# Mutations in a minibinder against a PD-(D/E)XK endonuclease-like domain-containing protein

The target is a PD-(D/E)XK endonuclease-like domain-containing protein.

Target sequence: MNIPEEIIKAIEKHLESKVIKEKPREPNVFWAVDLSRCIQIRNILLEKPELEKLFIEKEKEKARMLTGLAVHKYLSEILSARMDVEVEPKCEKPIKDFILNVKIVGRPDIVLRQDGRLIPVELKAPTRLYSLPRPEHVSQVMIYKWLLDAPTGYLMYFSHRGWRWWEITGFITTEEIRKRILFPKMPLWPGECQRCKLKRYCPKWSRRRR

Starting minibinder sequence: GMKKSTRKLPKNMKEPVPFKVFDKETGELVARVTVKAVPFYRGPVYVSSSEPADPDIKVKVDFEVKGDDVYVNVYYN

Co-folded model of the target and the binder:
């Protein structure tokens, strides 16, 4: 194996270690990213965690992940040096009622401290700046605002063609989160099933095709 | 207090909608605002991006639903 192939293998091994979680999903723990897309993905990955690797199976998927990690890391370094921010803080809030005893968890890319308030900022590195913002990204920010009791939140996109940002002033309620757990829509967003890496493992996809 | 400029949003917003806010008394540009409706599981969520005309101008944006109509409120000093 030549030197470039060895370099690519080292990179791929690193990316694979990042996509496979060290700790498995827990039945009573719901991550904001899983609540912000079709919840059937979480249900499948809870039972078969090895399927997470399907999200970076192709070279271009790996390249997109590598680019995203690099941009995120460098932006975090810049912001940590220049602003009062916390990078990737883990945030959580329980939902305990007659039916549910669960924990909602998120890891915003950046949390700013401003006027005694915590403000989540999500950083994305898309290939292109069209069709933005994405509903799954808006949902992540809204859940982070709920976790932090934040008055607002920001969603920022950085690419080689420039950047674009959006303020997310809307709120998600505890009842809306409860509904995503108890009475989920599948798919949550238009077009999700067509892009879903787990469709051949999805009972709803098989039924619709029949 | 803050002054307020209100605009009714068009229905069926597939693309971002940019607009300028001018002060009614002075005629001066206050801010450039862009809004967009993002598909969401319970109907669209409205988001904004704003650029004050001057660094000393503070701008806040919120959205108000009245029946089937949606309004954007731009507050400035």

All structures, and all judgments of whether a mutation strengthens, weakens or preserves binding, come from computation rather than measurement.

## Trial 1: S48K

Should the binder carry S48K, its predicted affinity falls below that of the starting design. Ser48, in the binder's fourth strand, pairs backbone to backbone with Glu167 in a target strand. Lysine could in principle keep that hydrogen bond, yet the variant cannot be placed reliably on the target, and the contacts do not explain why. The starting design remains the running best.

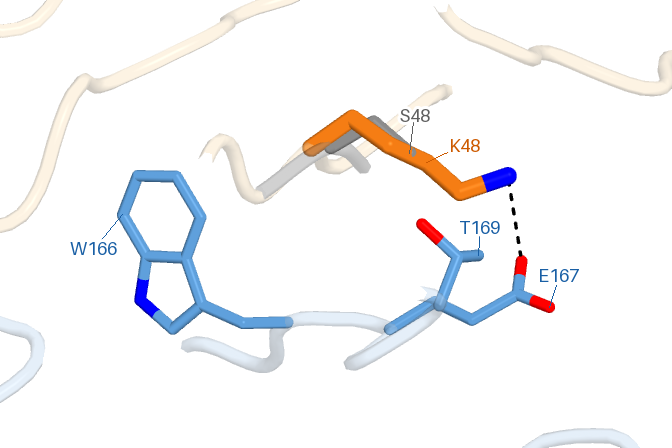
S48K near target Trp166, Glu167 and Thr169, with the old side chain in gray, the new one in orange and target residues in blue. Each close-up shows one of several predicted models, with close polar atoms joined by dashes; the text counts only contacts that most of the models share.

## Trial 2: V47D+S49D

V47D+S49D impairs predicted binding and is dropped. In the binder's fourth strand, Val47 rests against target Pro133, Trp166 and Ile168, while Ser49 hydrogen-bonds to the backbone of Trp165 and lies against Trp166. The variant's placement is uncertain. Burying carboxylates against this nonpolar surface is probably costly, although neither mutation is tested alone.

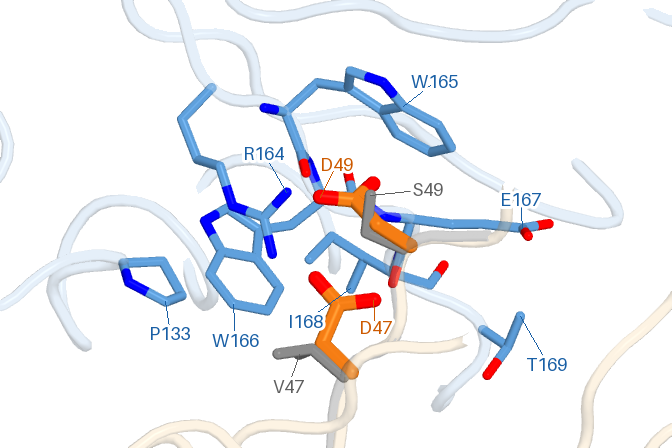
V47D+S49D laid onto the earlier design's pose, near target Pro133, Trp165, Trp166 and Ile168.

## Trial 3: V38H

For V38H, the prediction is weaker binding. Val38, in the binder's third strand, nestles against target Pro133, Pro135 and Val138. With histidine there, no dependable complex emerges. A larger, more polar ring plausibly fits this hydrophobic patch less well than a compact branched side chain, and valine stays.

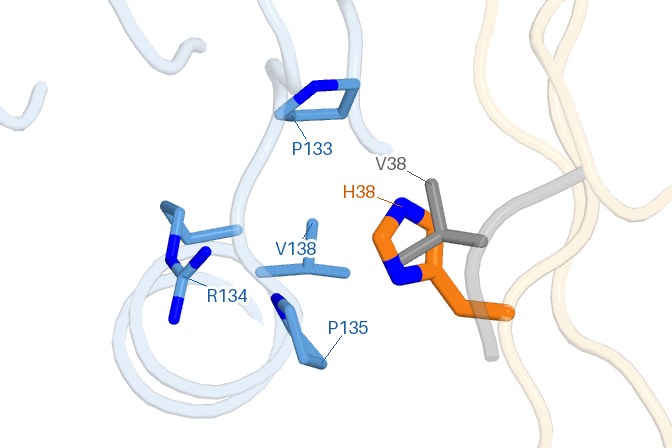
V38H beside target Pro133, Pro135 and Val138.

## Trial 4: V45A+S50L

The model estimates that V45A+S50L diminishes binding. Both positions lie in the binder's fourth strand, where Val45 grazes target Val138 and Met142, and Ser50 just reaches Trp165. Such light contacts do little to explain why the variant lacks a well-defined position on the target. Lost nonpolar surface at 45 or added bulk at 50 could be responsible, and neither mutation is kept.

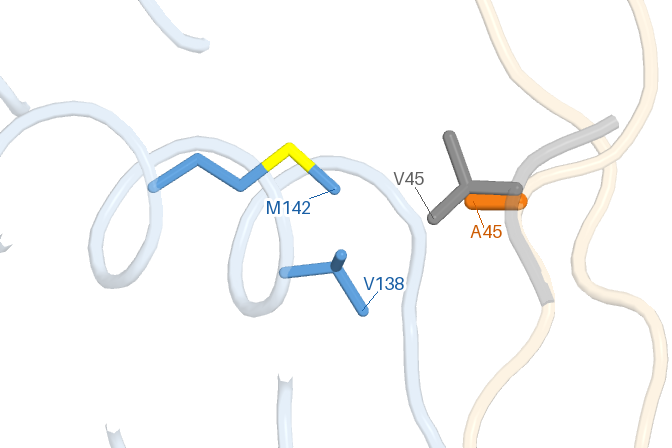
V45A next to target Val138 and Met142.

## Trial 5: F40D+V47W

F40D+V47W appears to impair predicted binding. Phe40, in the binder's third strand, covers target Val138, Ser139, Met142 and Trp189, and Val47 sits against Pro133, Trp166 and Ile168. The variant is not placed with confidence. Aspartate replaces an aromatic ring with a charge on a largely hydrophobic surface, and tryptophan may overfill the space for valine. Either could account for the result, and the starting design stands.

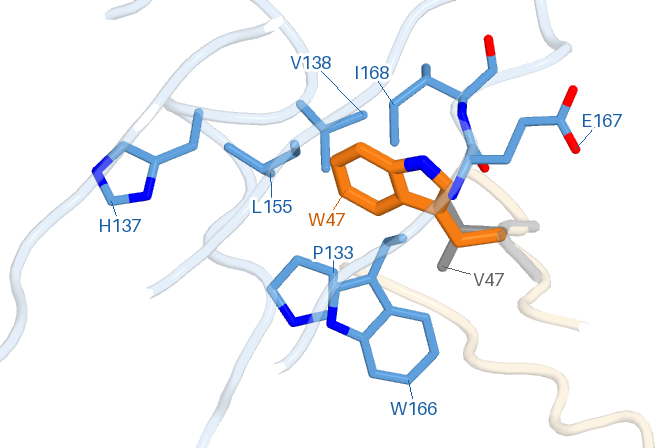
V47W laid onto the earlier design's pose, near target Pro133, Val138, Trp166 and Ile168.

## Trial 6: Y41S

Compared with the running best, Y41S is predicted to bind better. Tyr41, in a binder loop, lies against target Glu176, Arg180, Lys185 and Leu188 and makes a backbone hydrogen bond with Lys185. Serine gives up these contacts and hydrogen-bonds to Glu176. A small hydroxyl side chain may suit this charged surface better than a bulky ring, despite covering less of it. The variant becomes the running best.

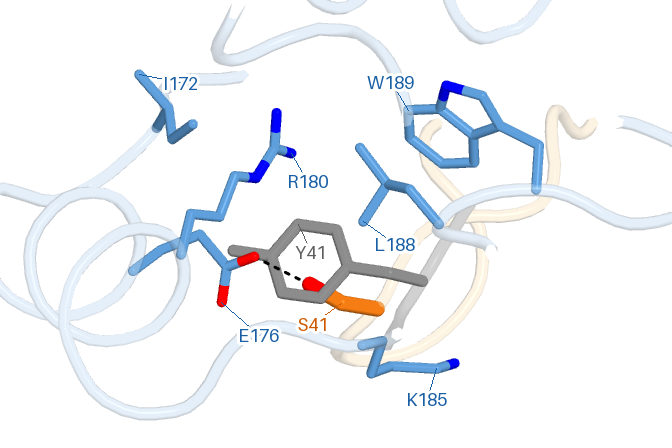
Y41S among target Glu176, Arg180, Lys185 and Leu188.

## Trial 7: L9I+N12Y

With L9I+N12Y, the binder's computed affinity rises. Both are loop positions near the binder's N-terminus, and neither touches the target consistently before or after mutation. Elsewhere, binder Lys36 loses its packing and hydrogen bond with target Leu132. The contacts do not explain the gain, which may arise within the binder itself. Both mutations are carried forward.

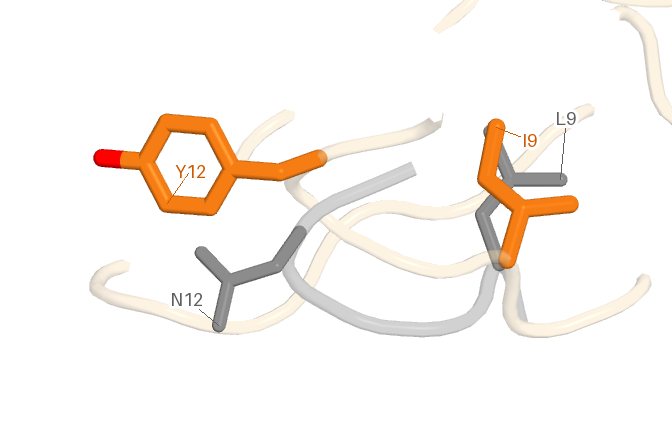
L9I+N12Y, with no target residue close enough to be drawn.

## Trial 8: R42L+S49M

R42L+S49M severely impairs predicted binding and is discarded. Arg42, in a binder loop, hydrogen-bonds to target Thr173 and leans on Glu176, though it lies near the like charge of Lys179. Leucine keeps only the Glu176 contact. Binder Met49 lies against target Trp165 and Trp166 but lacks the hydrogen bond that serine makes to the Trp165 backbone.

Elsewhere, binder Pro16 leaves Trp166, and binder Lys36 regains its bond to Leu132. Trading polar side chains for hydrophobic ones at 42 and 49 may explain the loss, but their shares cannot be separated.

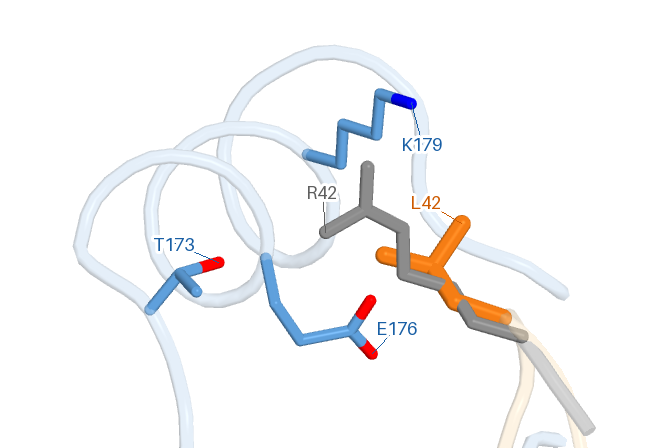
R42L near target Thr173, Glu176 and Lys179.

## Trial 9: F40Y+S50D

For F40Y+S50D, the prediction is much weaker binding. Binder Phe40 contacts target Pro135, Val138, Ser139, Met142 and Trp189. Tyrosine keeps Met142 and Trp189, reaches Ile172 and hydrogen-bonds to Arg180, but leaves the other helix residues. Binder Asp50 presses on Trp165, which serine only brushes, and binder Lys36 again bonds to Leu132.

The new hydroxyl may draw the ring away from a favorable seat, or the carboxylate may sit poorly against tryptophan. The running best is unchanged.

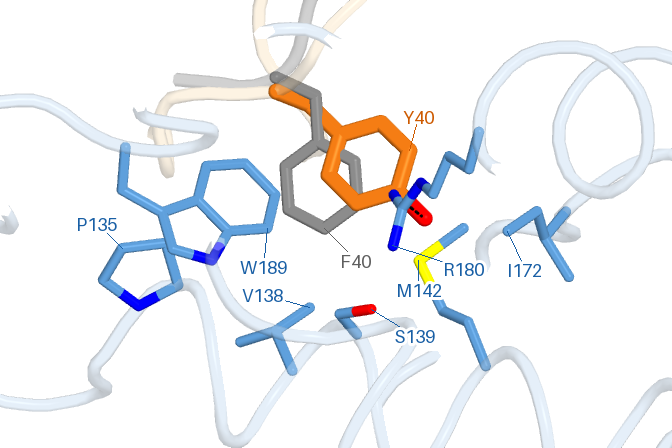
F40Y among target Pro135, Val138, Ser139, Met142, Arg180 and Trp189.

## Trial 10: V47Y

The model estimates that V47Y sharply diminishes binding. In the running best, binder Val47 rests on Trp166 and Ile168 of the target strand. Tyrosine leaves the binder without a reliable placement. This mutation is made alone, so it shows that position 47 itself is sensitive, probably because a large, polar-tipped ring cannot fit where the strands meet. Valine is retained.

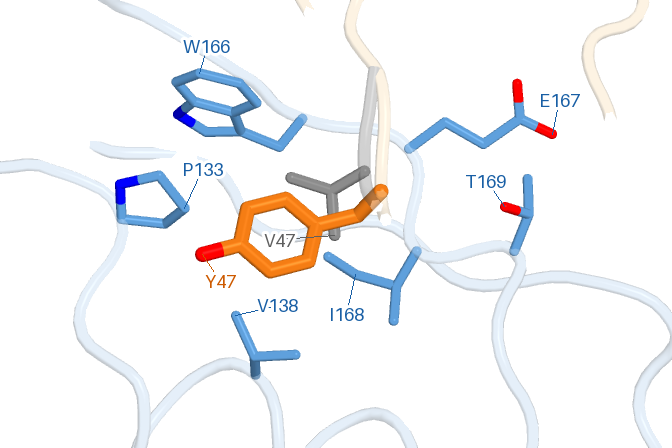
V47Y near target Pro133, Val138, Trp166 and Ile168.

## Trial 11: K36Q+P39E

K36Q+P39E appears to improve predicted binding. In the binder's third strand, Lys36 contacts target Pro133 and Trp166, whereas glutamine keeps only Trp166. Pro39 skims Pro135 and Trp189, whereas glutamate settles against Pro190.

The neighboring binder loop also gains contacts: Ser41 packs against target Leu188 and pairs with its backbone, and Arg42 meets Lys179. Binder Pro16 loses Trp166. Removing proline may free the backbone to approach the target's loop, though neither mutation is isolated. This variant becomes the running best.

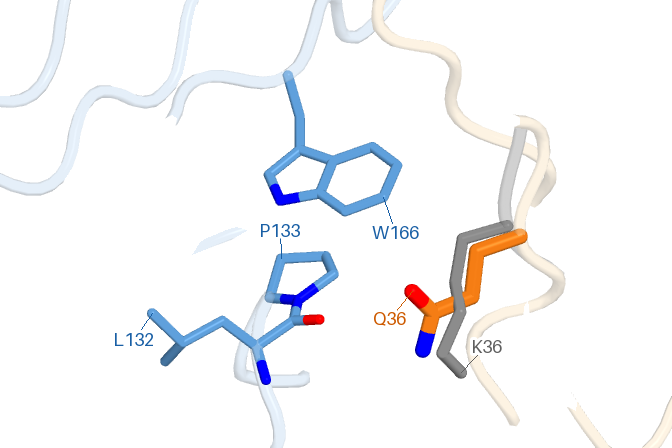
K36Q beside target Leu132, Pro133 and Trp166.

## Trial 12: T34Y+V47H

Against the running best, T34Y+V47H is predicted to bind far worse. Thr34, in the binder's third strand, lies on target Trp166, and Val47 contacts Val138, Trp166 and Ile168. No trustworthy arrangement is found for the variant. Both mutations put rings in place of small branched side chains and may crowd Trp166. The result agrees with the earlier variants at 47, but it says little about Tyr34 alone. Neither is kept.

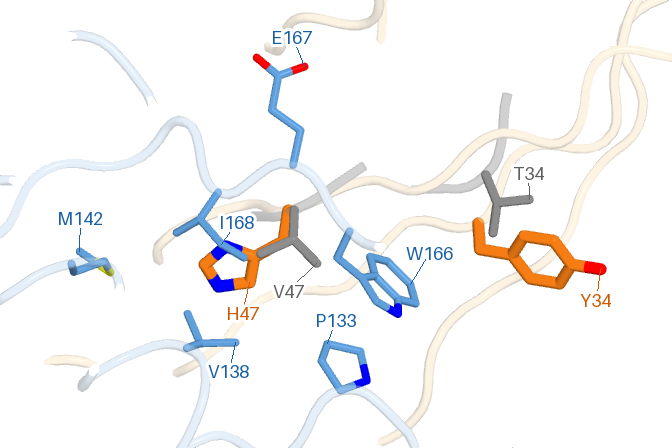
T34Y+V47H around target Val138, Trp166 and Ile168.

## Trial 13: E39V+S50G

Should the binder carry E39V+S50G, its expected affinity holds roughly steady. Binder Val39 rests against target Pro190 as glutamate does, and binder Gly50, like serine, only brushes Trp165. Neither the charge at 39 nor the hydroxyl at 50 seems essential, unless their effects cancel. The running best keeps Glu39 and Ser50.

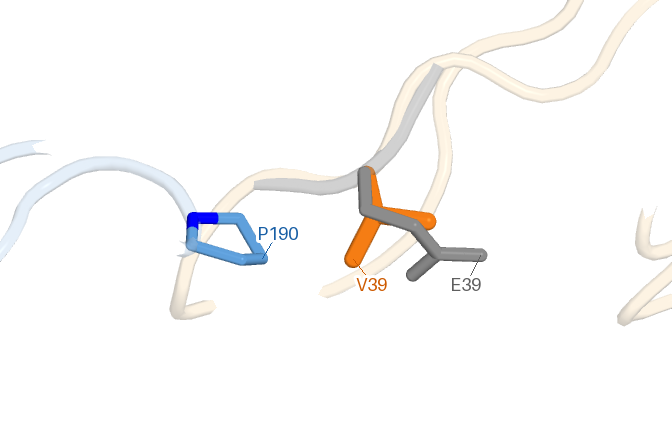
E39V against target Pro190.

## Trial 14: V47L+S49I

V47L+S49I greatly impairs predicted binding and is set aside. Binder Val47 fits against target Val138, Trp166 and Ile168, and binder Ser49 bonds to the Trp165 backbone while touching Trp166. The variant's position on the target is unresolved. Leucine is hydrophobic but longer than valine and differently branched, and isoleucine has no hydroxyl to donate a hydrogen bond. Hydrophobicity alone therefore seems insufficient along this strand, whichever mutation matters more.

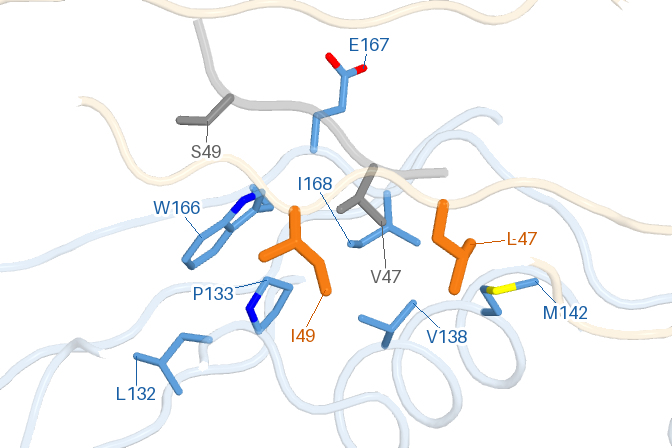
V47L+S49I near target Pro133, Val138, Trp166 and Ile168.

## Trial 15: Q36K+R42E

For Q36K+R42E, the prediction is stronger binding. Restoring binder Lys36 recovers target Pro133 alongside Trp166. Binder Arg42 forms a salt bridge with Glu176 and a hydrogen bond to the Phe183 backbone, but it also presses against the positively charged Lys179 and Lys185. Glutamate retains only the Lys185 contact.

Elsewhere, binder Pro16 returns to Trp166 and binder Val38 to Pro133. Binder Ser41 gains a hydrogen bond to the Pro187 backbone while losing its packing against Leu188. Relief of charge repulsion may outweigh the lost salt bridge, although the restored lysine could equally contribute. Both mutations enter the running best.

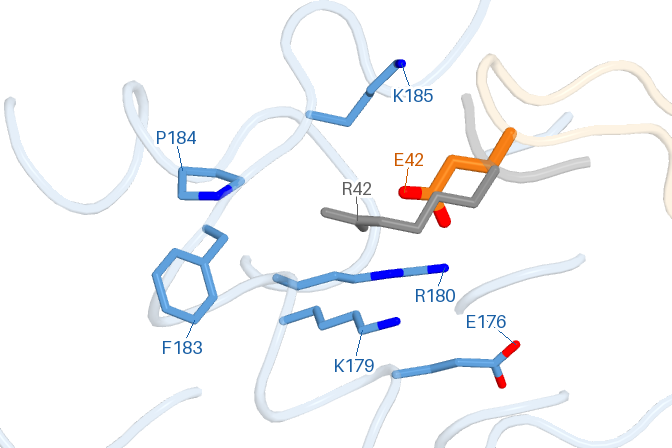
R42E among target Glu176, Lys179, Phe183 and Lys185.

## Trial 16: S41H+S48A

The model estimates that S41H+S48A diminishes binding. Binder Ser41 touches target Lys185 and hydrogen-bonds to the backbone at Pro187 and Leu188. Histidine spreads across Lys185, Pro187, Leu188, Trp189 and Pro190 and keeps the backbone pairing with Leu188, but loses the side-chain hydrogen bonds. Binder Ala48 preserves the backbone bond to Glu167.

Broader packing may be a poor exchange for serine's polar contacts, though an effect of Ala48 cannot be excluded. Both serines stay.

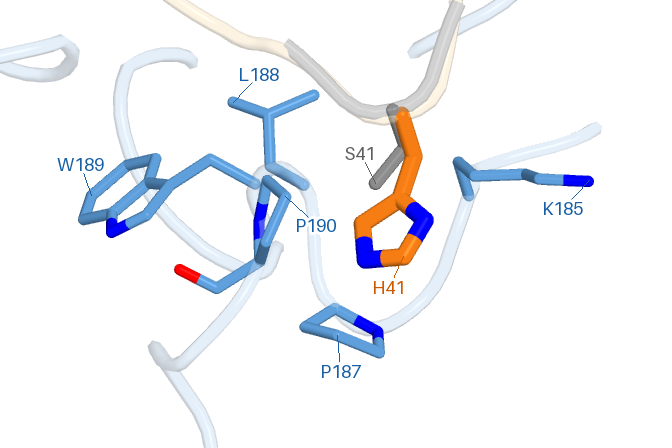
S41H along target Lys185, Pro187, Leu188, Trp189 and Pro190.

## Trial 17: E39I

E39I appears to have essentially no effect on predicted binding. Isoleucine at binder position 39 lies against target Pro190, just as glutamate does. Together with the valine variant, this suggests that the contact needs some aliphatic surface but no particular charge. Glu39 is retained.

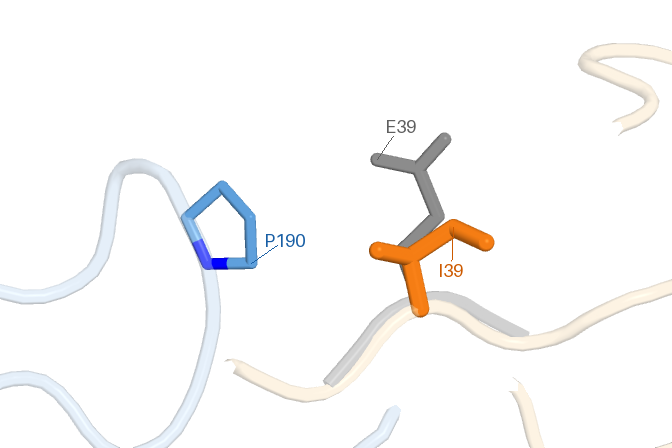
E39I against target Pro190.

## The overall best design

The best design comes from trial 15 and carries L9I+N12Y+P39E+Y41S+R42E, with position 36 back to its original lysine. It is predicted to bind far better than the starting design, and its interface is modelled with confidence.

Final sequence: GMKKSTRKIPKYMKEPVPFKVFDKETGELVARVTVKAVEFSEGPVYVSSSEPADPDIKVKVDFEVKGDDVYVNVYYN

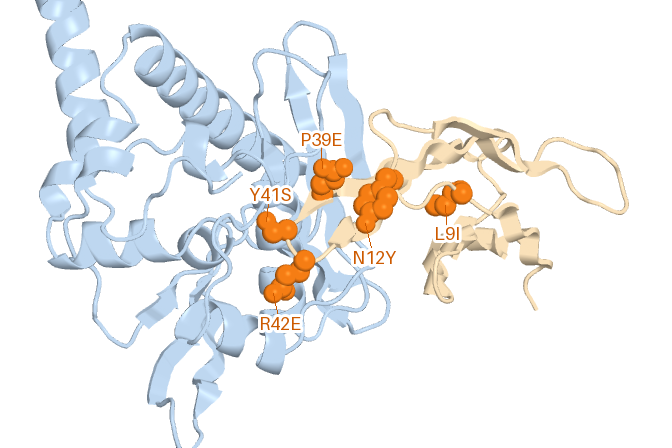
The whole final complex, with the target in pale blue, the binder in pale orange and side chains that differ from the start as orange spheres.

## What this target wants from a binder

The predictions favor a binder strand paired with the target's Trp165–Ile168 strand. Binder Ser48 supplies the backbone bond to Glu167, Ser49 hydrogen-bonds to the Trp165 backbone, and Pro16, Thr34, Lys36, Val47 and Ser49 gather around Trp166. Small residues are favored here: lysine at 48 and every variant that replaces Ser49 lower predicted binding.

Beside this strand, the predictions favor closely fitted nonpolar side chains. Binder Val47 contacts target Pro133, Val138, Trp166 and Ile168, while Val38, Phe40 and Val45 cover the surface running from Pro133 through the helix to Met142. Every variant that replaces one of these residues is predicted to bind worse, although only V38H and V47Y are tested alone. Added bulk and buried charge are best avoided, especially at 47.

Toward the target's Lys185–Pro190 loop, the predictions favor a small hydrogen-bonding residue at binder position 41 over tyrosine and probably histidine. Glutamate at 42, next to target Lys185, is favored over arginine, with the caveat that it arrives together with the return of Lys36. Position 39 accepts glutamate, valine or isoleucine against Pro190, making it the most tolerant contact examined.